# Shaping a minibinder against a Nocardia DUF4254 protein

The target is a DUF4254 domain-containing protein from Nocardia. Its binding site is mostly helical, with a few loop segments, and mixes hydrophobic side chains with polar and charged ones.

Target sequence: MVGGQLLWYARDLAILHERRLVGRGGSIDTRPATVVEIERRRGELVMAIDDWVVRNVPQHRLGATLHTETIGAVIDRLAEASVRAHHALMTLDAHDDLLHSAWHHLAELADAYDDLVRDVLAGRRRLPEW

Starting binder, 74 residues: MSEEEKKEFEKIKKRAFKFYRNNSPSFLLAPFFVRVDGDLSEEEKLKIIKIYKSKSKEFRDIIDEFEEFKEKEK

Co-folded model of the target and the binder:
Amino acid sequence: MVGGQLLWYARDLAILHERRLVGRGGSIDTRPATVVEIERRRGELVMAIDDWVVRNVPQHRLGATLHTETIGAVIDRLAEASVRAHHALMTLDAHDDLLHSAWHHLAELADAYDDLVRDVLAGRRRLPEW
Amino acid sequence: MSEEEKKEFEKIKKRAFKFYRNNSPSFLLAPFFVRVDGDLSEEEKLKIIKIYKSKSKEFRDIIDEFEEFKEKEK
């Protein structure tokens, strides 16, 4: 798939969130050193996404409203929400408010991402360059 | 919960699980990714966007089913 770099970064973020959340055998290793390494690797992936965006996404400067998060941060949150929604589906009862809350949160983040992308590409919003 | 409600929830759950397994987070990124990827021709972009618009609609339909199920429990 062309431009798979971003898709690979996003897939790797989801794997890291899954490792942290689910434990052994598809599960989180709870040792502190493993958690630190997971967090470090997430930070590297977020930075890699943001570097790609700087190199490849033209941005309007005049009149555009500044969005306060980088695309890497947004994608990281979306990957986490996706993993949490899937985990809730596999582990919780139909009546558990946490199941419905997880899927609602994922929907909110997906809609926010779509809106952000639409606004950036239309030139109505600009992304941080830091 | 009634047997009918249990069957309805299991249908929604199976649909959501199947969608997640086949489409993981990558489908959510496609509109942004495809539009800014300089290696794609315009024809390739249009084909990919059409596919992901269809997947985005299915995702939203699944969310709507969960919300409708929750509302029925009031």

All structures and effects on binding described here are computed, not measured. Each mutant carries one or more swaps in the binder and is compared with the parent sequence, the best design so far.

## The central segment and flanking helices

Mutant F32L is classed as roughly neutral for predicted affinity. Neither phenylalanine nor the smaller leucine at this helix 2 position yields a reliable docking arrangement, so the swap is not kept.

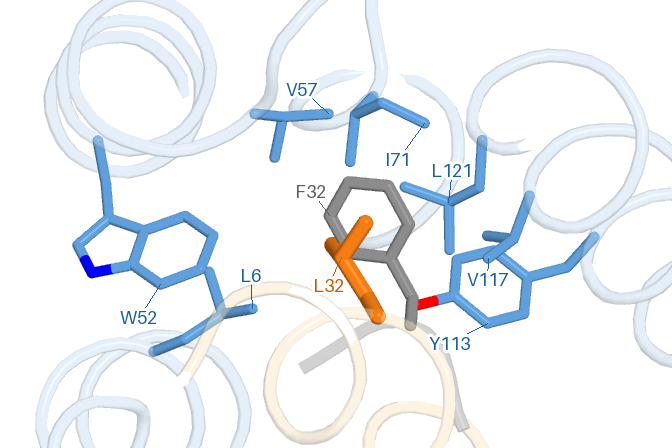
F32L, with the old side chain gray, the new one orange, and target residues including Trp52 and Val117 blue. In every panel, a dashed line is a polar contact in that particular model; the discussion ignores those that don't recur across predictions.

E73Q is expected to leave the binder about as potent as the parent sequence. The uncharged glutamine, near the end of helix 3, rests against target His95, but this brings no clear benefit and Glu73 stays.

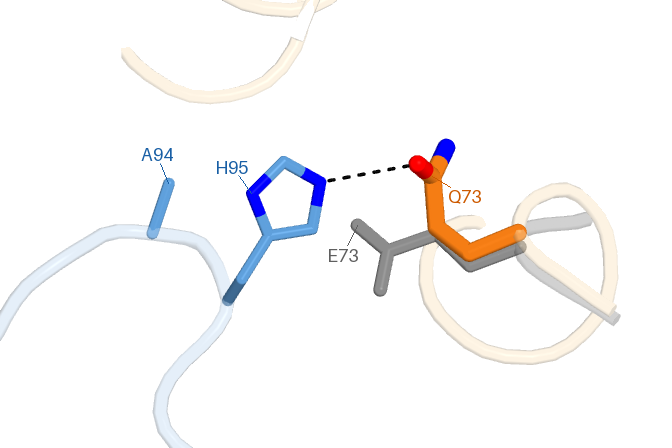
E73Q beside target Ala94 and His95.

Under L29F, E67H and K70E, modelled binding is essentially unaffected. With a larger loop residue and rearranged charges on helix 3, the binder's placement remains uncertain, so the parent sequence stands.

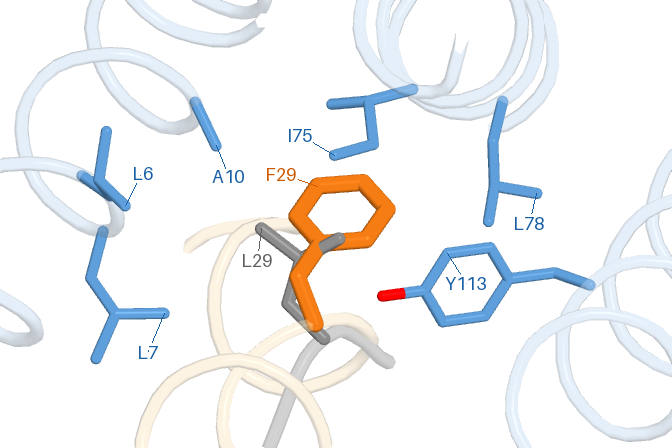
L29F with target Leu7, Ala10, Ile75 and Tyr113.

Together, D37F, R60L and E67D are predicted to destabilize the complex. They remove charges from a loop and helix 3 and shorten an acidic side chain, but there are no trustworthy contacts to explain the loss.

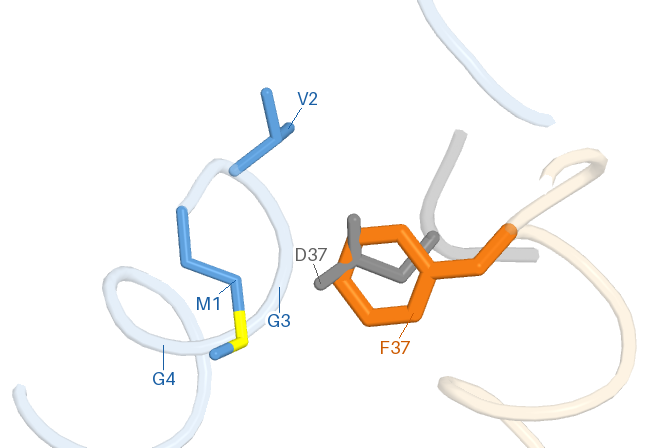
D37F near target Met1 through Gly4.

Once F17M is in the sequence, computed affinity is about the same. A flexible side chain replaces a ring in helix 1 without settling the binder's placement, and Phe17 stays.

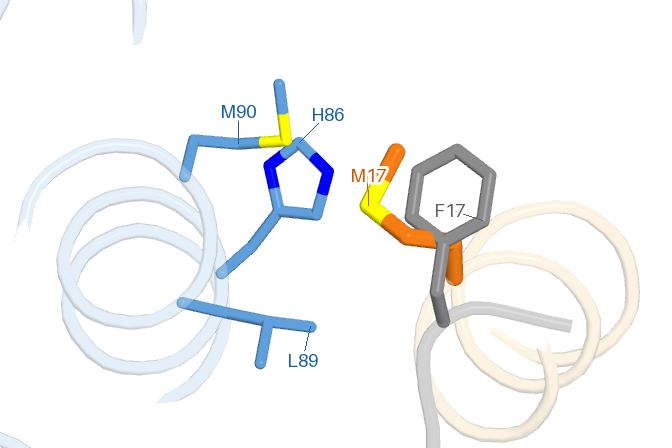
F17M with target His86, Leu89 and Met90.

Mutant K70Y is predicted to enhance affinity. Where the helix 3 lysine had no reliable placement, tyrosine hydrogen-bonds to the backbone of target Ala94 and lies against target His100. A rigid ring with a polar tip plausibly suits this junction of loop and helix. This mutant becomes the parent sequence.

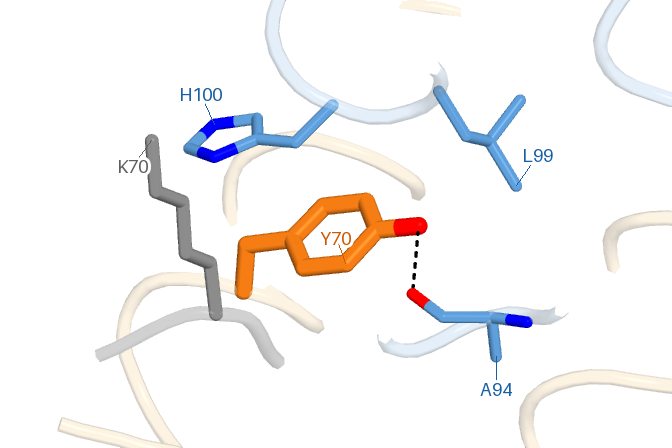
K70Y with target Ala94, Leu99 and His100.

A30V, D39P and F66A are expected to make the binder far less potent. In the parent sequence, loop residues Ala30 and Asp39 only graze the target, while Phe66 in helix 3 meets target Leu89 and Trp103. The mutant no longer docks convincingly. Losing the ring is a plausible cause, but either loop swap could contribute.

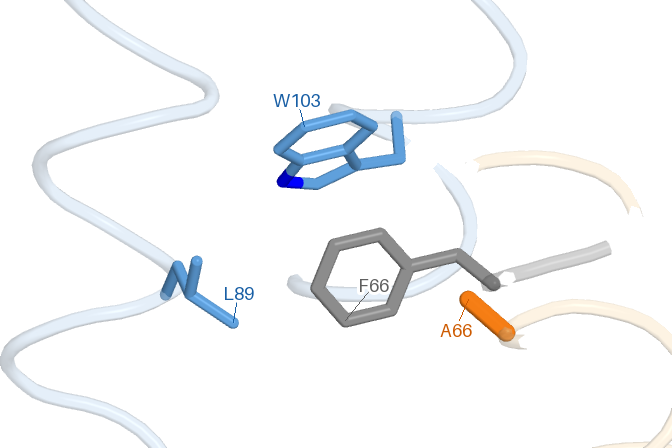
F66A with target Leu89 and Trp103.

Under R60Y, predicted binding hardly changes. Arg60 in helix 3 forms salt bridges with target Asp111 and Asp114; tyrosine hydrogen-bonds to both and touches target Ala110. One set of polar contacts may substitute for the other, and arginine is retained.

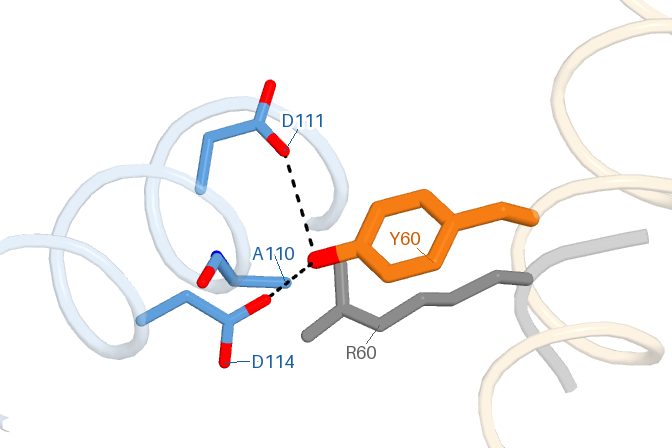
R60Y with target Ala110, Asp111 and Asp114.

E73D leaves the modelled complex about as stable as before. Binder Glu73 only brushes target His95, and the shorter aspartate makes no lasting contact. Like glutamine earlier, it suggests that this position matters little, and it is not adopted.

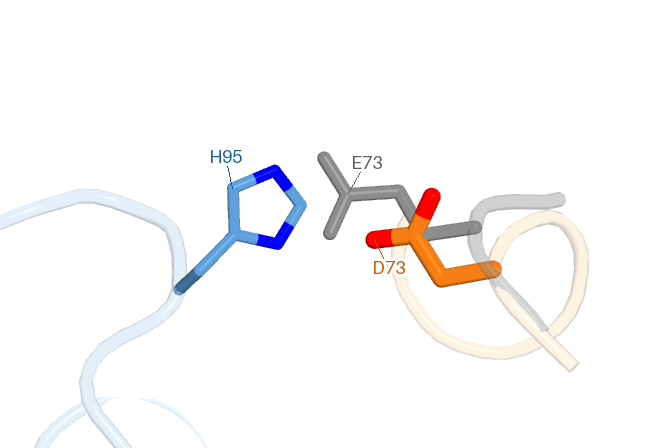
E73D beside target His95.

## The loop after helix 1, and helix 2

Once P25L, L28M and A30S are in the sequence, predicted affinity is much higher. These loop positions previously made little or no contact. Now Leu25 meets target Ala14, Met28 lies against target Leu78 and Ala79, and Ser30 hydrogen-bonds to target Asp114.

Nearby, binder Phe32 and Phe33 gain contacts with target Arg118 and Leu121, respectively, although binder Arg60 loses its salt bridge to target Asp111. Added hydrophobic burial and a new polar partner may explain the gain, but no swap can be credited alone. All three join K70Y in the parent sequence.

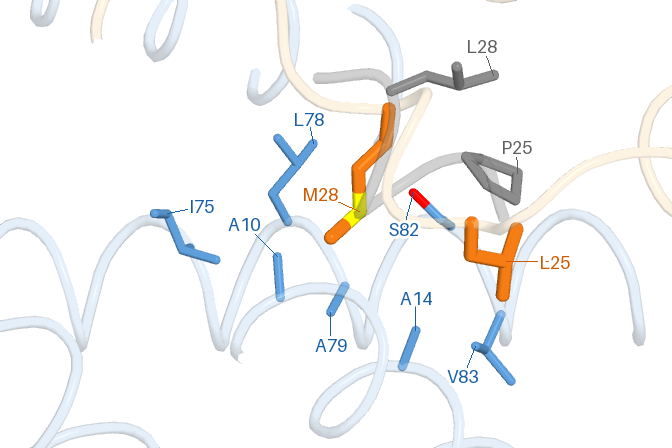
L28M and P25L with target residues including Ala14, Leu78 and Ala79.

The mutant combining K13F, F33L and D37N is predicted to reduce affinity sharply. In the parent sequence, Lys13 in helix 1 touches target Leu89, loop residue Asp37 touches target Trp52, and Phe33 in helix 2 nestles among target Leu6, Trp52, Val57, Ile71, Val117 and Leu121. The mutant has no dependable docking arrangement to compare.

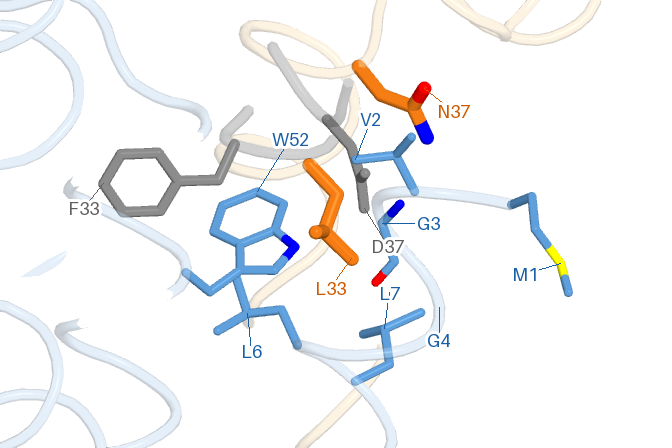
F33L and D37N with target residues including Leu6, Leu7 and Trp52.

F33L alone is expected to make the binder less potent. Leucine keeps target Trp52 and picks up target Gly3, but loses the rest of the hydrophobic cluster as the binder shifts. It is probably too small to replace the ring. The loss is milder than in the triple mutant, suggesting that K13F, D37N or both add harm there.

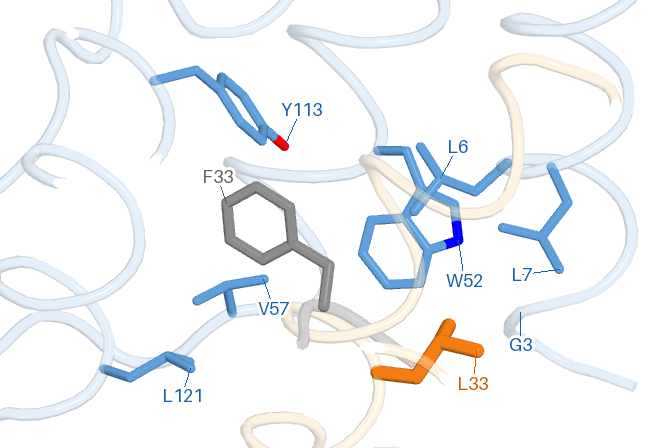
F33L with target residues including Gly3, Trp52, Val57 and Leu121.

## Contacts across the helical face

Under F17H, V36F and F66L, modelled binding is worse. His17 trades packing against target Leu89 for a hydrogen bond to target His86. Leu66 also loses Leu89 while keeping target Trp103. In helix 2, Phe36 adds target Val57 and Pro58 to valine's contacts. Thinner packing around Leu89 may matter, though the three effects are entangled.

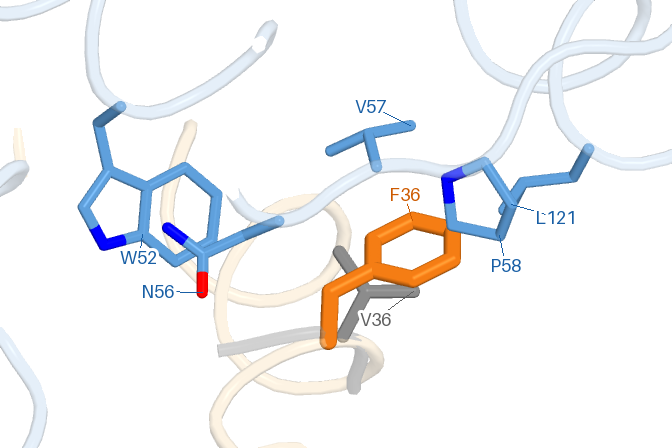
V36F with target Trp52, Asn56, Val57, Pro58 and Leu121.

S26G, F32Y and R60Y are predicted to destabilize the complex severely. Gly26 loses serine's contact with target Arg11, Tyr32 loses target Val117, and Tyr60 exchanges the salt bridge to target Asp114 for a hydrogen bond to target Asp111. Glycine may loosen the loop, and a hydroxyl may fit poorly at position 32. R60Y was neutral on an earlier parent sequence, which does not clear it here.

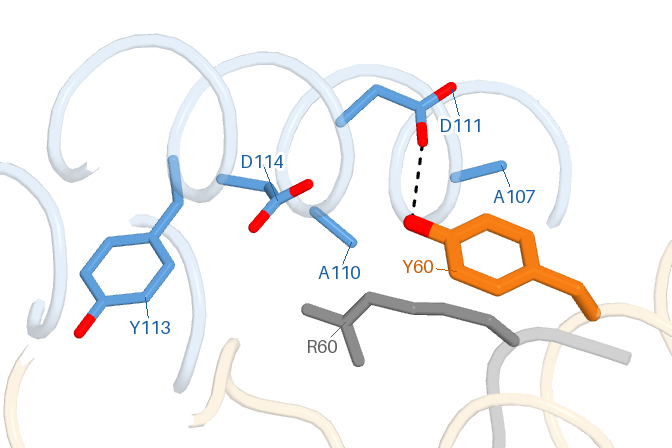
R60Y with target residues including Asp111 and Asp114.

With Y70E in the sequence, computed affinity is much lower. Glutamate still touches target His100 but loses the hydrogen bond to the backbone of target Ala94. It offers neither a ring nor a hydroxyl donor, which supports the idea that tyrosine's chemistry suits this spot.

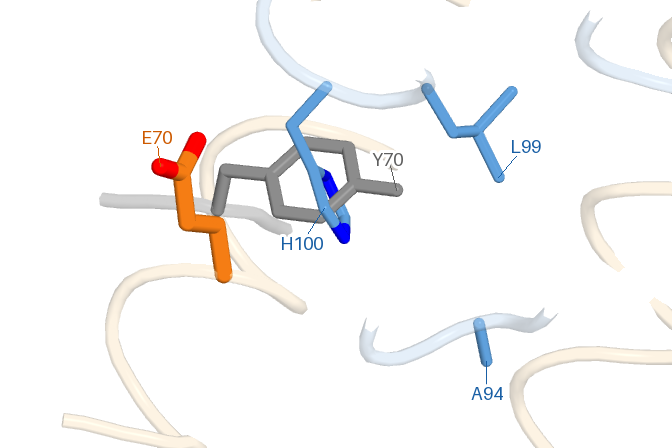
Y70E with target Ala94, Leu99 and His100.

Mutant F9W is classed as strongly affinity-reducing in the prediction. Both rings at this helix 1 position contact target Leu89, Ala94 and Leu99, so the local contacts do not explain the drop. The bulkier indole may nudge the binder, since contacts change elsewhere, including the loss of binder Leu29's contact with target Ala10.

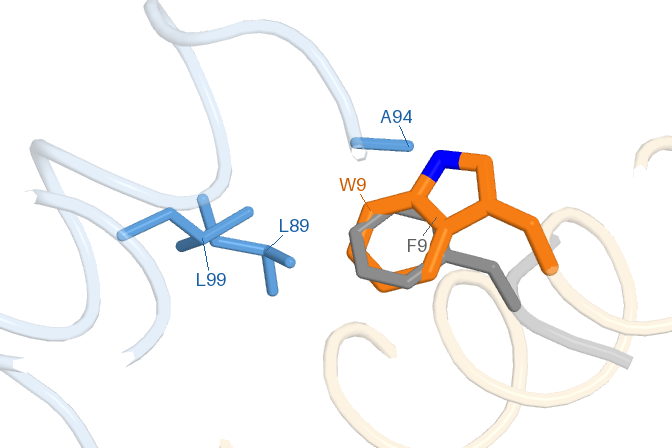
F9W with target Leu89, Ala94 and Leu99.

V36F alone is expected to render the binder far less potent. The ring keeps target Asn56 and Leu121 and again adds Val57 and Pro58. However, binder Tyr20, Leu25 and Met28 lose target Glu18, Ala14 and Ala79, respectively, so extra bulk here may disturb the fit elsewhere. This swap fares worse alone than alongside F17H and F66L, a reminder that a swap's effect can depend on its companions.

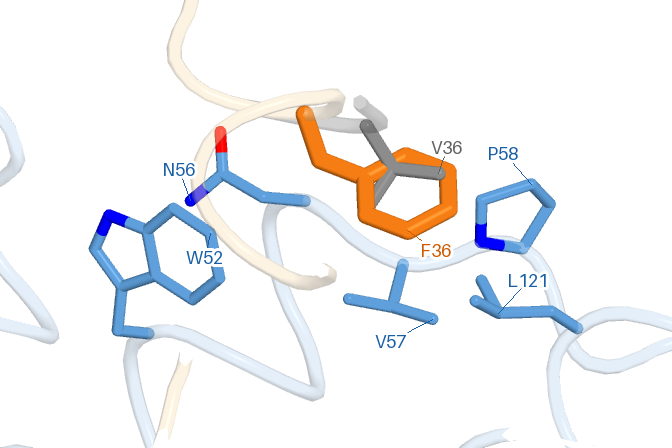
V36F beside target residues including Asn56, Val57 and Pro58.

L40K, I63T and F66I greatly destabilize the modelled complex. Loop residue Lys40 loses leucine's contact with target Gly4. In helix 3, Thr63 gives up target Leu106 and Ala107, and Ile66 gives up target Leu89, leaving both touching only target Trp103. The binder shifts, plausibly because the swaps together remove too much hydrophobic surface.

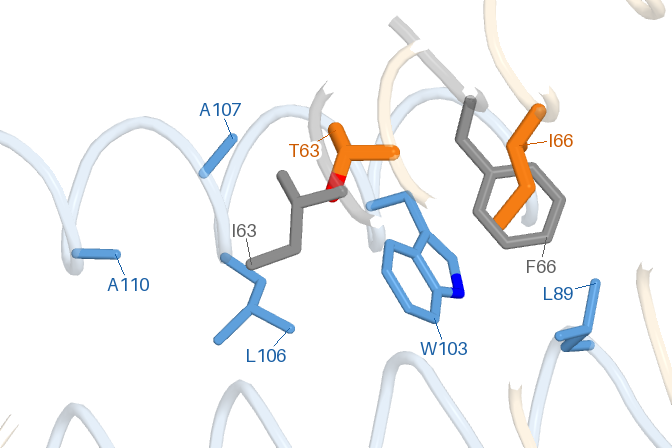
I63T and F66I with target Leu89, Trp103, Leu106, Ala107 and Ala110.

## The interface as a whole

The best design carries P25L, L28M, A30S and K70Y. It has a confidently modelled interface and is predicted to bind far better than the starting binder.

Final sequence: MSEEEKKEFEKIKKRAFKFYRNNSLSFMLSPFFVRVDGDLSEEEKLKIIKIYKSKSKEFRDIIDEFEEFYEKEK

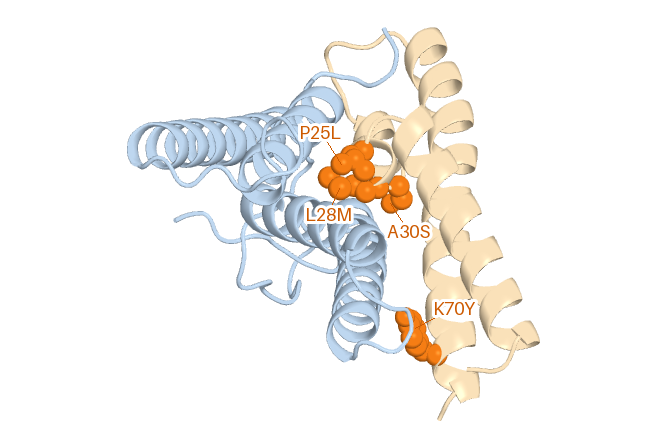
The final complex, with the target pale blue, the binder pale orange, and side chains that differ from the start as orange spheres.

The predictions favor two aromatic anchors on the binder, each supported by single swaps: Phe33 in the hydrophobic cluster around target Trp52, and Tyr70 against target Ala94 and His100. They also favor hydrophobic Leu25 and Met28 together with a small hydrogen-bonding Ser30 facing target Asp114, although the evidence covers these three only as a set. Binder Phe9, Phe17, Ile63 and Phe66 supply nonpolar packing around target Leu89 and Trp103.

The predictions argue against extra bulk at binder positions 9 and 36, leucine at 33, glutamate at 70, and combinations that trim the hydrophobic face of helix 3. They favor side chains sized to fit their own patch without costing contacts elsewhere.